# Side-chain choices in a minibinder against a Bacillales HIT family hydrolase

A binder for this site had to cover exposed leucine, valine and methionine side chains while also accommodating the acidic residues and bare backbone groups around them. Burying hydrocarbon is generally favorable, but taking water away from a polar group costs energy unless a new partner replaces it. The target was a Bacillales protein annotated among the diadenosine tetraphosphate (Ap4A) hydrolases and other HIT family hydrolases, and the sequence used may be one domain of it.

Target sequence: MTVTVREVFDLAMETDMIRLAHSIYWAFRERLVELQDDSEMLLGIDYDDPTIDRMTERNALGIGRIQLFVLETASVGWYSFILAENSFEAFHLHMDLFNEEPKNVTKAGRLMIPEMLLADTGEEVSLYEYRKSVKAFPAYVGHAKARQRVLYR

Starting minibinder, 67 residues: NHMVDIFRALLKIFEYEFLKTGFFDAFDSLWRFLRGIIERYPLEPETKRKILREADDLYREMDRKKN

Backbone model:
Amino acid sequence: MTVTVREVFDLAMETDMIRLAHSIYWAFRERLVELQDDSEMLLGIDYDDPTIDRMTERNALGIGRIQLFVLETASVGWYSFILAENSFEAFHLHMDLFNEEPKNVTKAGRLMIPEMLLADTGEEVSLYEYRKSVKAFPAYVGHAKARQRVLYR
Amino acid sequence: NHMVDIFRALLKIFEYEFLKTGFFDAFDSLWRFLRGIIERYPLEPETKRKILREADDLYREMDRKKN
């Protein structure tokens, strides 16, 4: 069974391997890999160490602080996207906004990498870039239908 | 166990970054960090011992090449 770039990245995020996570993130931003690629693709990359060091120092991915949580809503196939420090905060913001209990709460850092279309502005942006504009957390980012890269607010 | 495969891939990438680029100045400290992650991860005891042995073998190989 092939180990994908996504699987290695998810483990790095889960276990707080900050530099490795940022190395993989950088490679994705540079379009050197895709999430579904064999993780062996990461072995042939000429990593931009100075850039990755700067990303790591500022913790651009927010490892151990602000993460993306995806919450399954009462509407089948629809998910709310919330940036928070932990699942408790995400759960309660979802409750406050929608007067419903989410079916589950999943930490989904990998979904911050691809560009998402913000339906209200037409802007295509990664949630890492979007997070830079957010002034307070926890924050509701939007909701999306399963397997789609369009966020509605 | 697919988690073991993921840890093996992670160890390969870690070795590549260290040997190819010299990303890490403090080899021993980074190794202890990585080993600690494996030790703390909720794996079956027998599986954990196997992957830790693989990690320790890699450490010895990298240490030899460092010198």

All structures and all effects on binding were computed with a model, not measured. Each candidate was made from the template, meaning the best design up to that point, and compared with it.

## Helix 1 and helix 2 around target L11 and M17

The binder mutation I6T made computed binding go down. In the template, I6 on helix 1 lay against target V3, E7 and L11. Threonine keeps the branched shape of isoleucine but is smaller and carries a hydroxyl, so it probably covered this patch less well. The candidate could not be placed reliably on the target, which left its own contacts unknown.

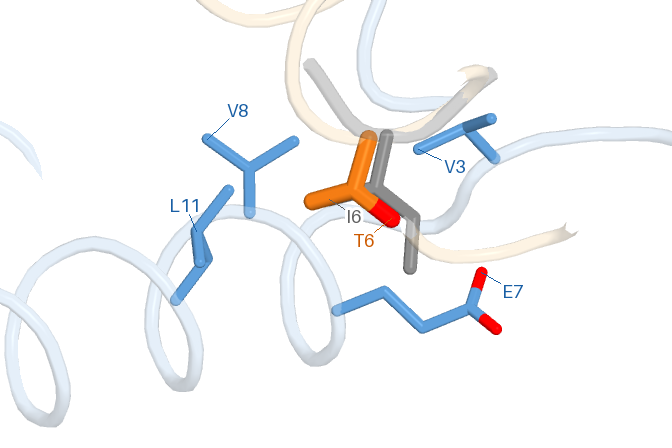
Binder I6T overlaid on the template's pose near target V3, E7, V8 and L11, with the old side chain gray, the new one orange and target residues blue. Throughout, dashed lines are the polar contacts of just the one model drawn; the description keeps to bonds found in a majority of the models.

With D5F/F33K, computed binding also went down. Binder D5 had only grazed target V3, while F33 on helix 2 had rested on target M17. The pair put a large ring at the margin of the interface and removed another from a methionine contact. No dependable pose emerged, and the loss could not be assigned to either mutation.

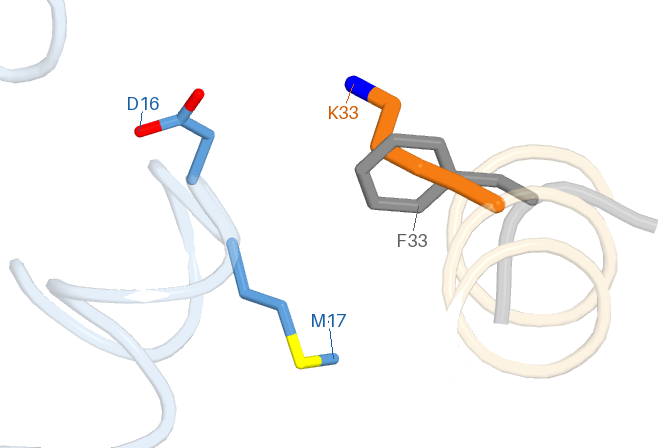
Binder F33K beside target D16 and M17, with the two designs superimposed.

E17L/F33K sent computed binding up, and this candidate became the template. Binder E17 had made only glancing contact with target R19, S23 and Y47, whereas L17 settled against target L20, S23 and Y47. Binder K33 gave up the packing on target M17 and merely brushed T15 and D16. Binder I37 lost target M17 too, but binder F14 picked it up, and binder L10 gained target A12. Leucine plausibly suited its leucine and tyrosine neighbors better than a carboxylate had, although E17L was never tested alone.

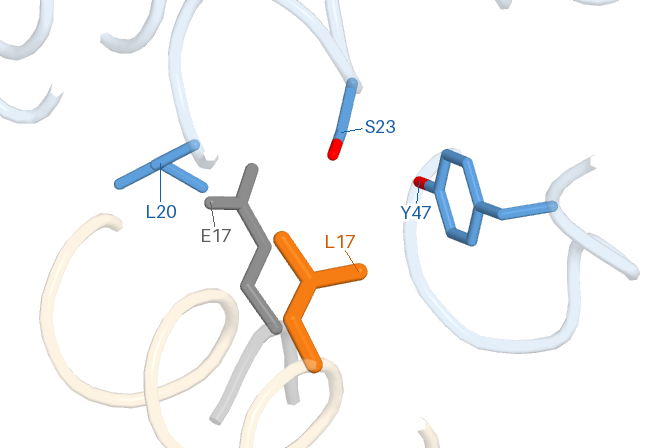
Binder E17L among target L20, S23 and Y47, with the two designs superimposed.

## The central face of helix 1 and its flanks

Computed binding went down for L10S/I13V. Binder L10 had reached target V8, L11, A12, M17 and L20, but serine only skimmed V8 and L11. Valine at binder position 13 kept target L20, L42 and L43 and lost V8, and binder M3 came away from target L11. Both mutations shortened side chains facing a nonpolar surface, so thinner packing was the likely cause.

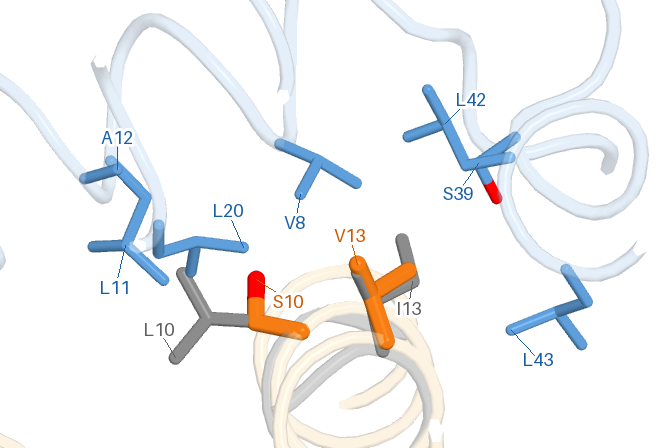
Binder L10S/I13V with target V8, L11, A12, L20, L42 and L43.

The candidate D5T/Y41L likewise took computed binding down. Binder T5 packed against target V3, which the aspartate had hardly reached. Binder Y41 had touched target L11, E14 and T15 in the starting design but had no stable contact in this template, and neither did leucine. Apart from binder M3 losing target L11, the contacts offered little explanation.

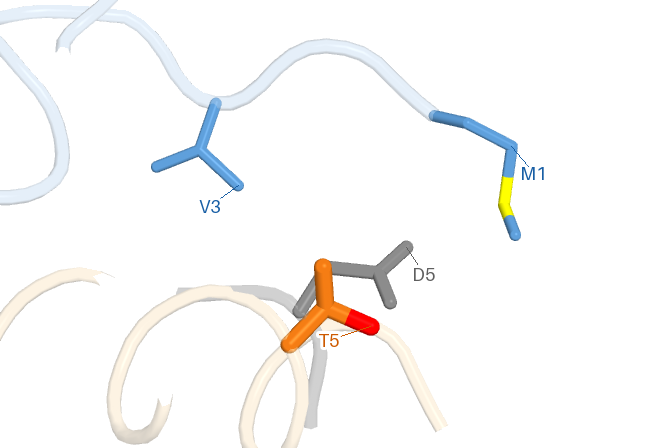
Binder D5T next to target M1 and V3.

I13R drove computed binding far down. Binder I13 had sat among target V8, L20, L42 and L43, an entirely aliphatic set of neighbors. The model found no convincing placement for the arginine candidate. Its long, charged side chain would probably have had to shed water in a pocket that offered it no charged partner.

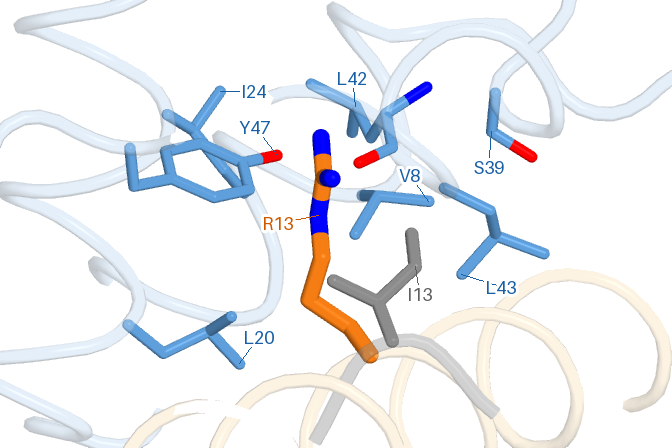
Binder I13R overlaid on the template's pose among target V8, L20, L42 and L43.

When I6Y was tried, computed binding went down. The isoleucine had fitted against target V3, E7 and L11, and the position of the tyrosine candidate was uncertain. Since both the smaller threonine and the larger tyrosine had lost ground, binder position 6 appeared to prefer a medium-sized side chain without a polar group.

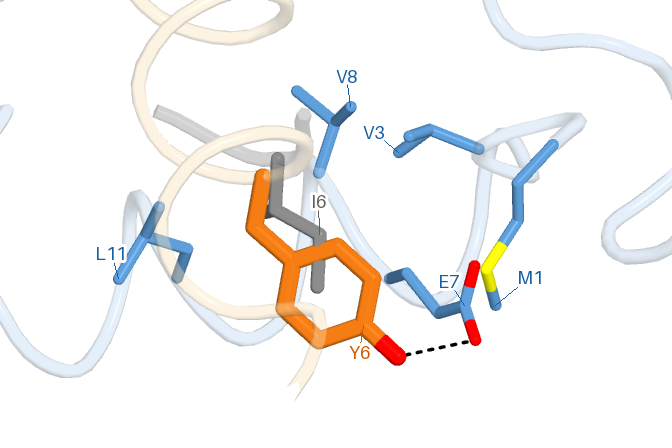
Binder I6Y near target M1, V3, E7, V8 and L11.

Computed binding went down steeply with F7L/Y16I. In the template, binder F7 touched target L11, while binder Y16 lay against target L43 and Y47 and hydrogen-bonded to the backbone of I45. Isoleucine has neither the reach nor the hydroxyl of tyrosine, which could account for the drop. However, the candidate had no trustworthy pose, and two aromatic rings had been removed together.

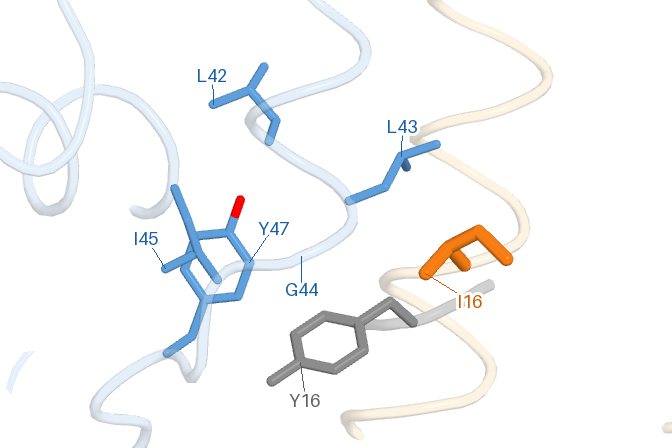
Binder Y16I beside target L42, L43, G44, I45 and Y47.

D5T/A9F also brought computed binding down by a large margin. Binder A9 had rested its methyl group on target V3, with binder D5 at the edge of the same patch. The new contacts could not be established. D5T had accompanied a milder loss when paired with Y41L, so crowding by a phenyl ring at position 9 was a reasonable, though unproven, explanation.

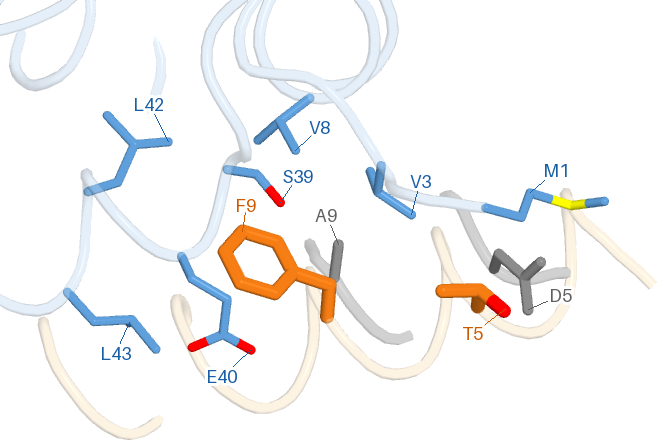
Binder D5T/A9F with target M1, V3, V8, S39, E40 and L43.

For Y16L/K20W, computed binding went a long way down. The pair removed both the binder tyrosine that bonded to the backbone of target I45 and the binder lysine that formed a salt bridge with target D46. No reliable complex was obtained. The replacements could hardly have reproduced those polar interactions, suggesting that hydrophobic bulk was a poor substitute along this target loop.

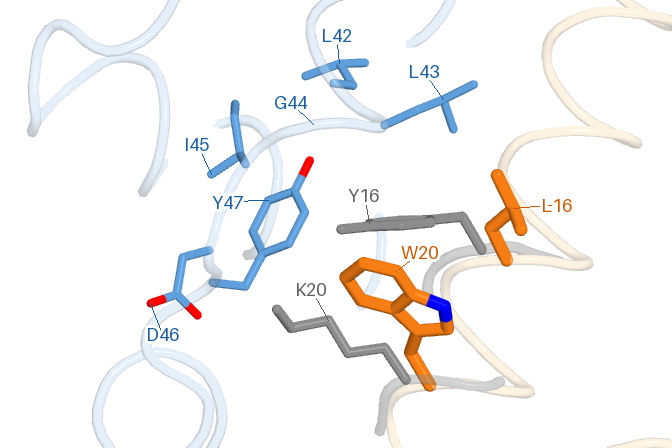
Binder Y16L/K20W alongside target L43, G44, I45, D46 and Y47.

L10S/I37Y left computed binding about level, and the template was kept. Binder S10 again made only faint contact with target V8 and L11. On helix 2, binder I37 had touched target T15, and the tyrosine spread across target L11, E14, T15 and I113. Binder L34 gained target L11 as binder M3 lost it, and binder I13 exchanged target L20 for S39. The broader packing from helix 2 may have offset the loss at position 10.

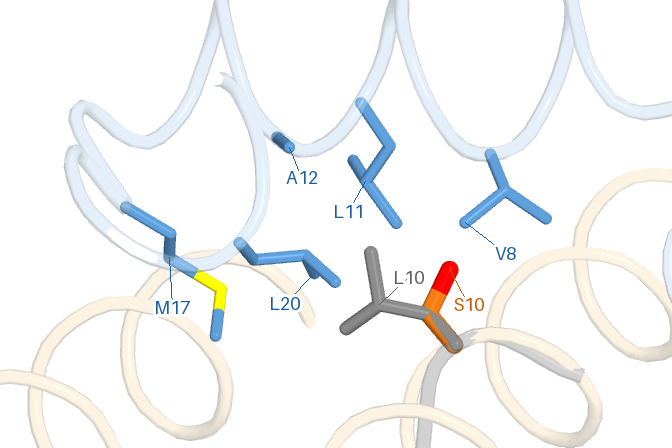
Binder L10S facing target V8, L11, A12, M17 and L20.

With F7R/L17F, computed binding went sharply down. Binder F7 had covered target L11, and binder L17 had fitted against target L20, S23 and Y47. Arginine may have brought a charge too close to a nonpolar patch, or phenylalanine may have overfilled the leucine's space. Without a credible pose, these possibilities could not be separated.

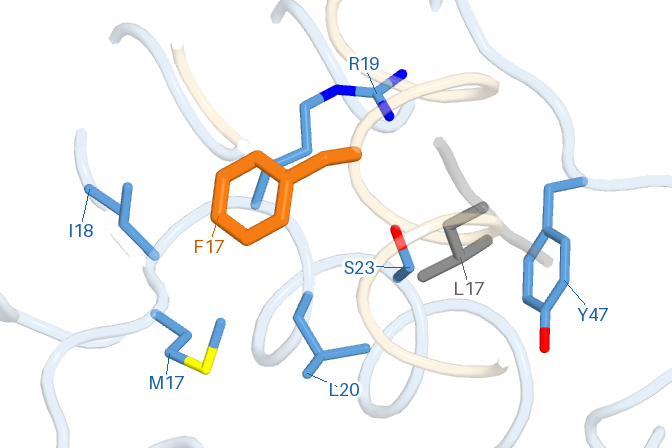
Binder L17F overlaid on the template's pose near target R19, L20, S23 and Y47.

The pair I6T/L10V moved computed binding down. Here binder T6 retained the isoleucine's contacts with target V3, E7 and L11, while binder V10 kept target M17 but lost V8, L11, A12 and L20. Valine seemed too short to span the patch. Because I6T had already been unfavorable alone, the valine's share of the loss remained unclear.

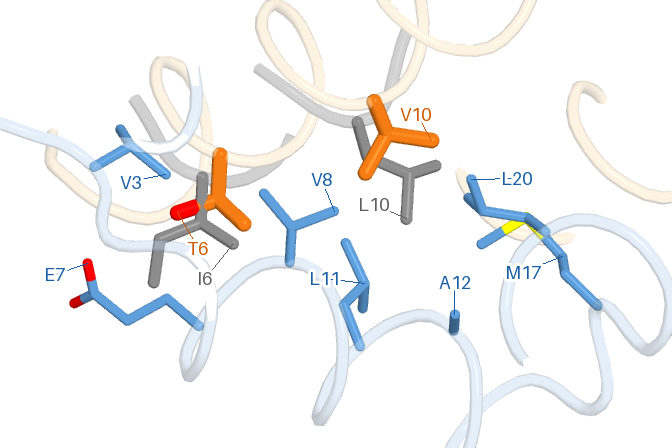
Binder I6T/L10V with target V3, E7, V8, L11, M17 and L20.

## The target helix at I18 to L20 and the nearby aspartates

L30D sent computed binding far up and was carried into the template. Binder L30 had scarcely reached target D16. The aspartate lay against target M17 and R19 and hydrogen-bonded to the backbone of I18, R19 and L20. Those residues began a target helix, where backbone NH groups lack their usual partners, so the carboxylate probably acted as a cap on the helix end.

The surrounding packing shifted as well. Binder F14, F27 and K33 gained target L20, R19 and M17, respectively, while binder I6 lost target L11 and binder L10 lost target A12 and L20. As the only mutation in the candidate, L30D accounted for the net gain.

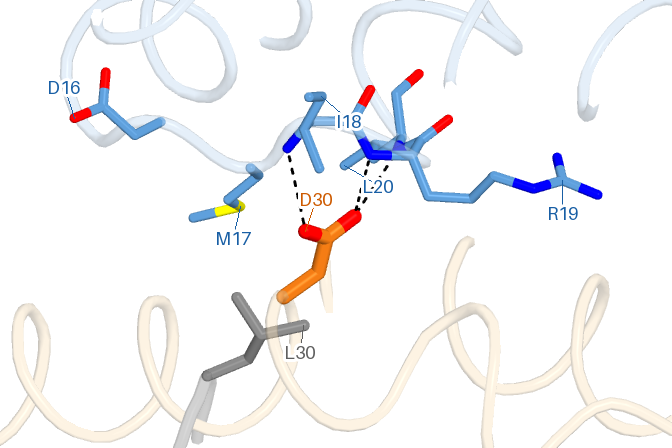
Binder L30D beside target D16, M17, I18, R19 and L20.

Computed binding went up again with T21S/F23N, and both mutations joined the template. Binder S21 touched target D49 as the threonine had. In the binder's loop, F23 had lacked a lasting partner, whereas N23 hydrogen-bonded to target D53. Binder I13 also gained packing on target L42, and binder L17 on target L20 and S23, while binder K20 lost its packing on target D46 but kept the salt bridge. An amide able to donate to a carboxylate plausibly suited this acidic edge, though neither mutation was isolated.

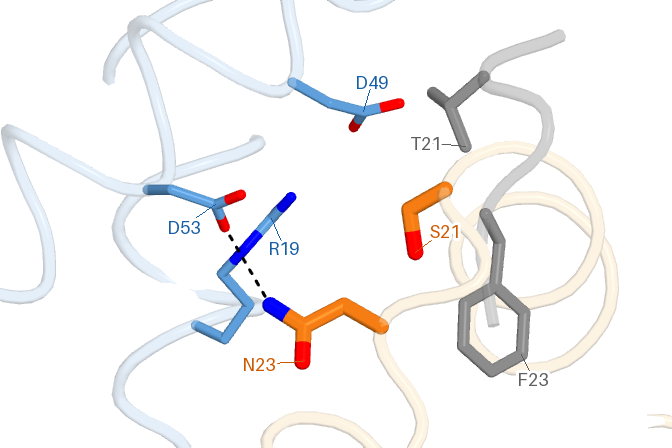
Binder T21S/F23N near target R19, D49 and D53.

After K20R, computed binding was essentially unchanged, so the lysine stayed. Arginine preserved the salt bridge to target D46, added one to D49, packed against D46 and Y47, and bonded to the Y47 backbone. Binder Y16 meanwhile lost target G44. The extra interactions brought no predicted benefit, perhaps because exposed charge pairs compete with water and restrict a flexible side chain.

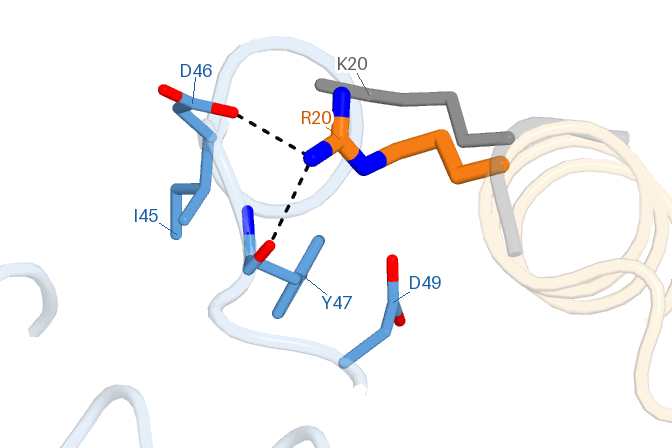
Binder K20R with target I45, D46, Y47 and D49.

Computed binding held steady for A9S/D30H, which was not carried forward. Binder S9 stayed on target V3 and added a hydrogen bond to target S39. Binder H30 packed against target M17, R19 and L20, but of the aspartate's backbone bonds it kept only that to L20. Binder F7, L10 and I13 lost target L11, V8 and L42, respectively. A negative charge at position 30 thus seemed dispensable when another hydrogen-bonding side chain took its place, although the serine may have masked a cost.

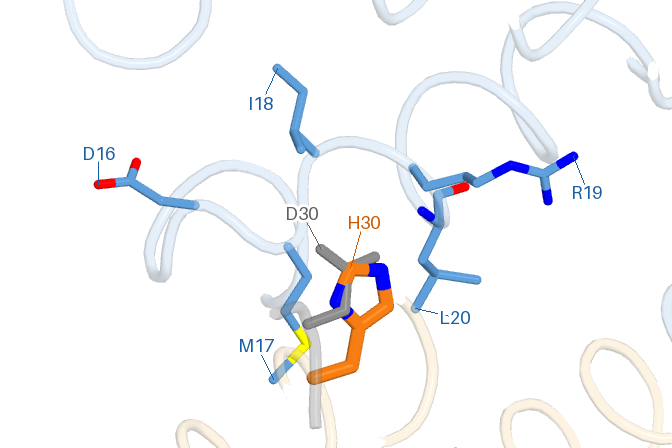
Binder D30H beside target D16, M17, I18, R19 and L20.

## The flank along target E7, L11 and T15

H2E/I37Y made no appreciable difference to computed binding, and the template remained. Binder H2 had lain against target M1, V3 and E7 and hydrogen-bonded to E7. Glutamate held none of these contacts, possibly because the target carboxylate repelled it. Binder N1 took over, touching target V3 and bonding to E7 and the T2 backbone, while binder Y37 added target L11 to the existing T15 contact. The gains and losses may simply have balanced.

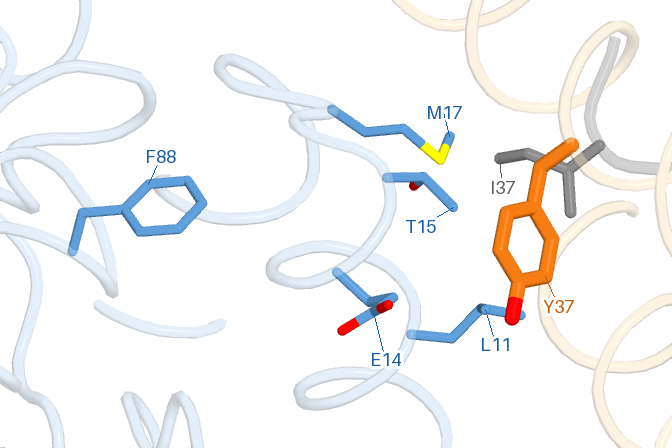
Binder I37Y near target L11, E14, T15, M17 and F88.

With F7L/L34T, computed binding went down. Binder L7 hardly reached target L11, which the phenylalanine had covered, and binder T34 remained on target M17 with a smaller, more polar side chain. Binder I6 gained target L11 and binder L10 gained target M17, but binder F14 lost target L20 and binder Y16 lost target G44. Reduced nonpolar coverage was a plausible cause, with either mutation possibly responsible.

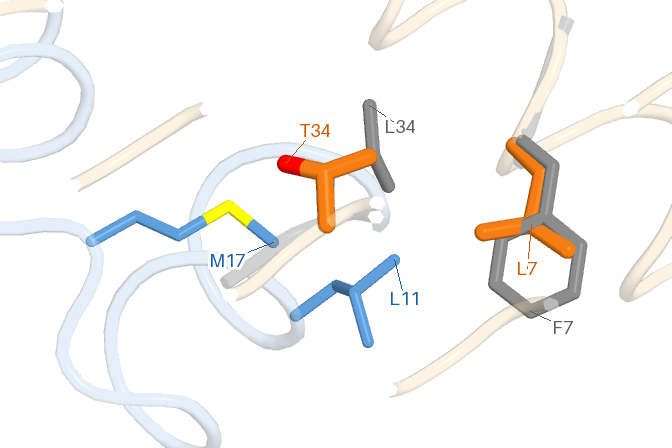
Binder F7L/L34T against target L11 and M17.

## The interface as a whole

The best design overall carried E17L/T21S/F23N/L30D/F33K. Its computed binding was far above that of the starting design, and its interface was predicted with confidence.

Final sequence: NHMVDIFRALLKIFEYLFLKSGNFDAFDSDWRKLRGIIERYPLEPETKRKILREADDLYREMDRKKN

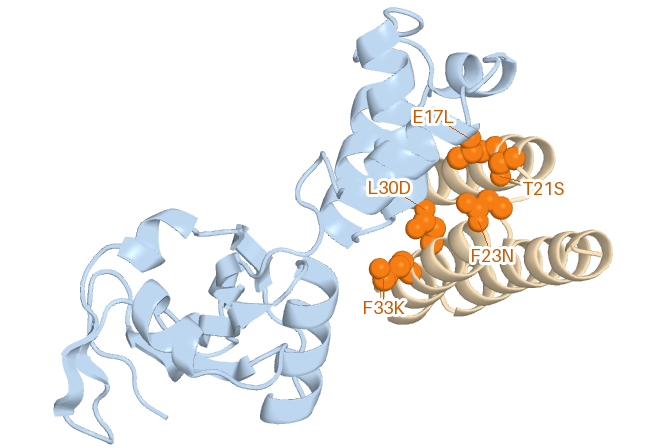
The whole final complex, with the target pale blue, the binder pale orange and the side chains changed by E17L/T21S/F23N/L30D/F33K shown as orange spheres.

The predictions favored a closely fitted nonpolar face on binder helix 1, with I6, F7, L10, I13, F14 and L17 covering target V3, V8, L11, M17, L20, L42 and L43. Single mutations supported isoleucine at binder positions 6 and 13. Paired mutations pointed less firmly to an aromatic ring at 7, a small residue at 9 and leucine at 10 and 17. Binder L34 and I37 extended this face over target M17 and T15.

Around that core, the predictions favored polar side chains with specific partners. The clearest case was binder position 30, where aspartate met the backbone of target I18 to L20, and where histidine was tolerated alongside A9S. The preferred designs also had binder Y16 bonding to the backbone of target L43 and I45, lysine or arginine at binder position 20 facing target D46, and binder N23 reaching target D53.

The predictions argued against arginine in the pocket around binder position 13 and against threonine or tyrosine at 6. They also disfavored combinations that put bulk at 9, replaced Y16 with an aliphatic residue, removed the ring at 7, or shortened L10 without adding packing elsewhere. Additional contacts at the rim did not by themselves make computed binding go up.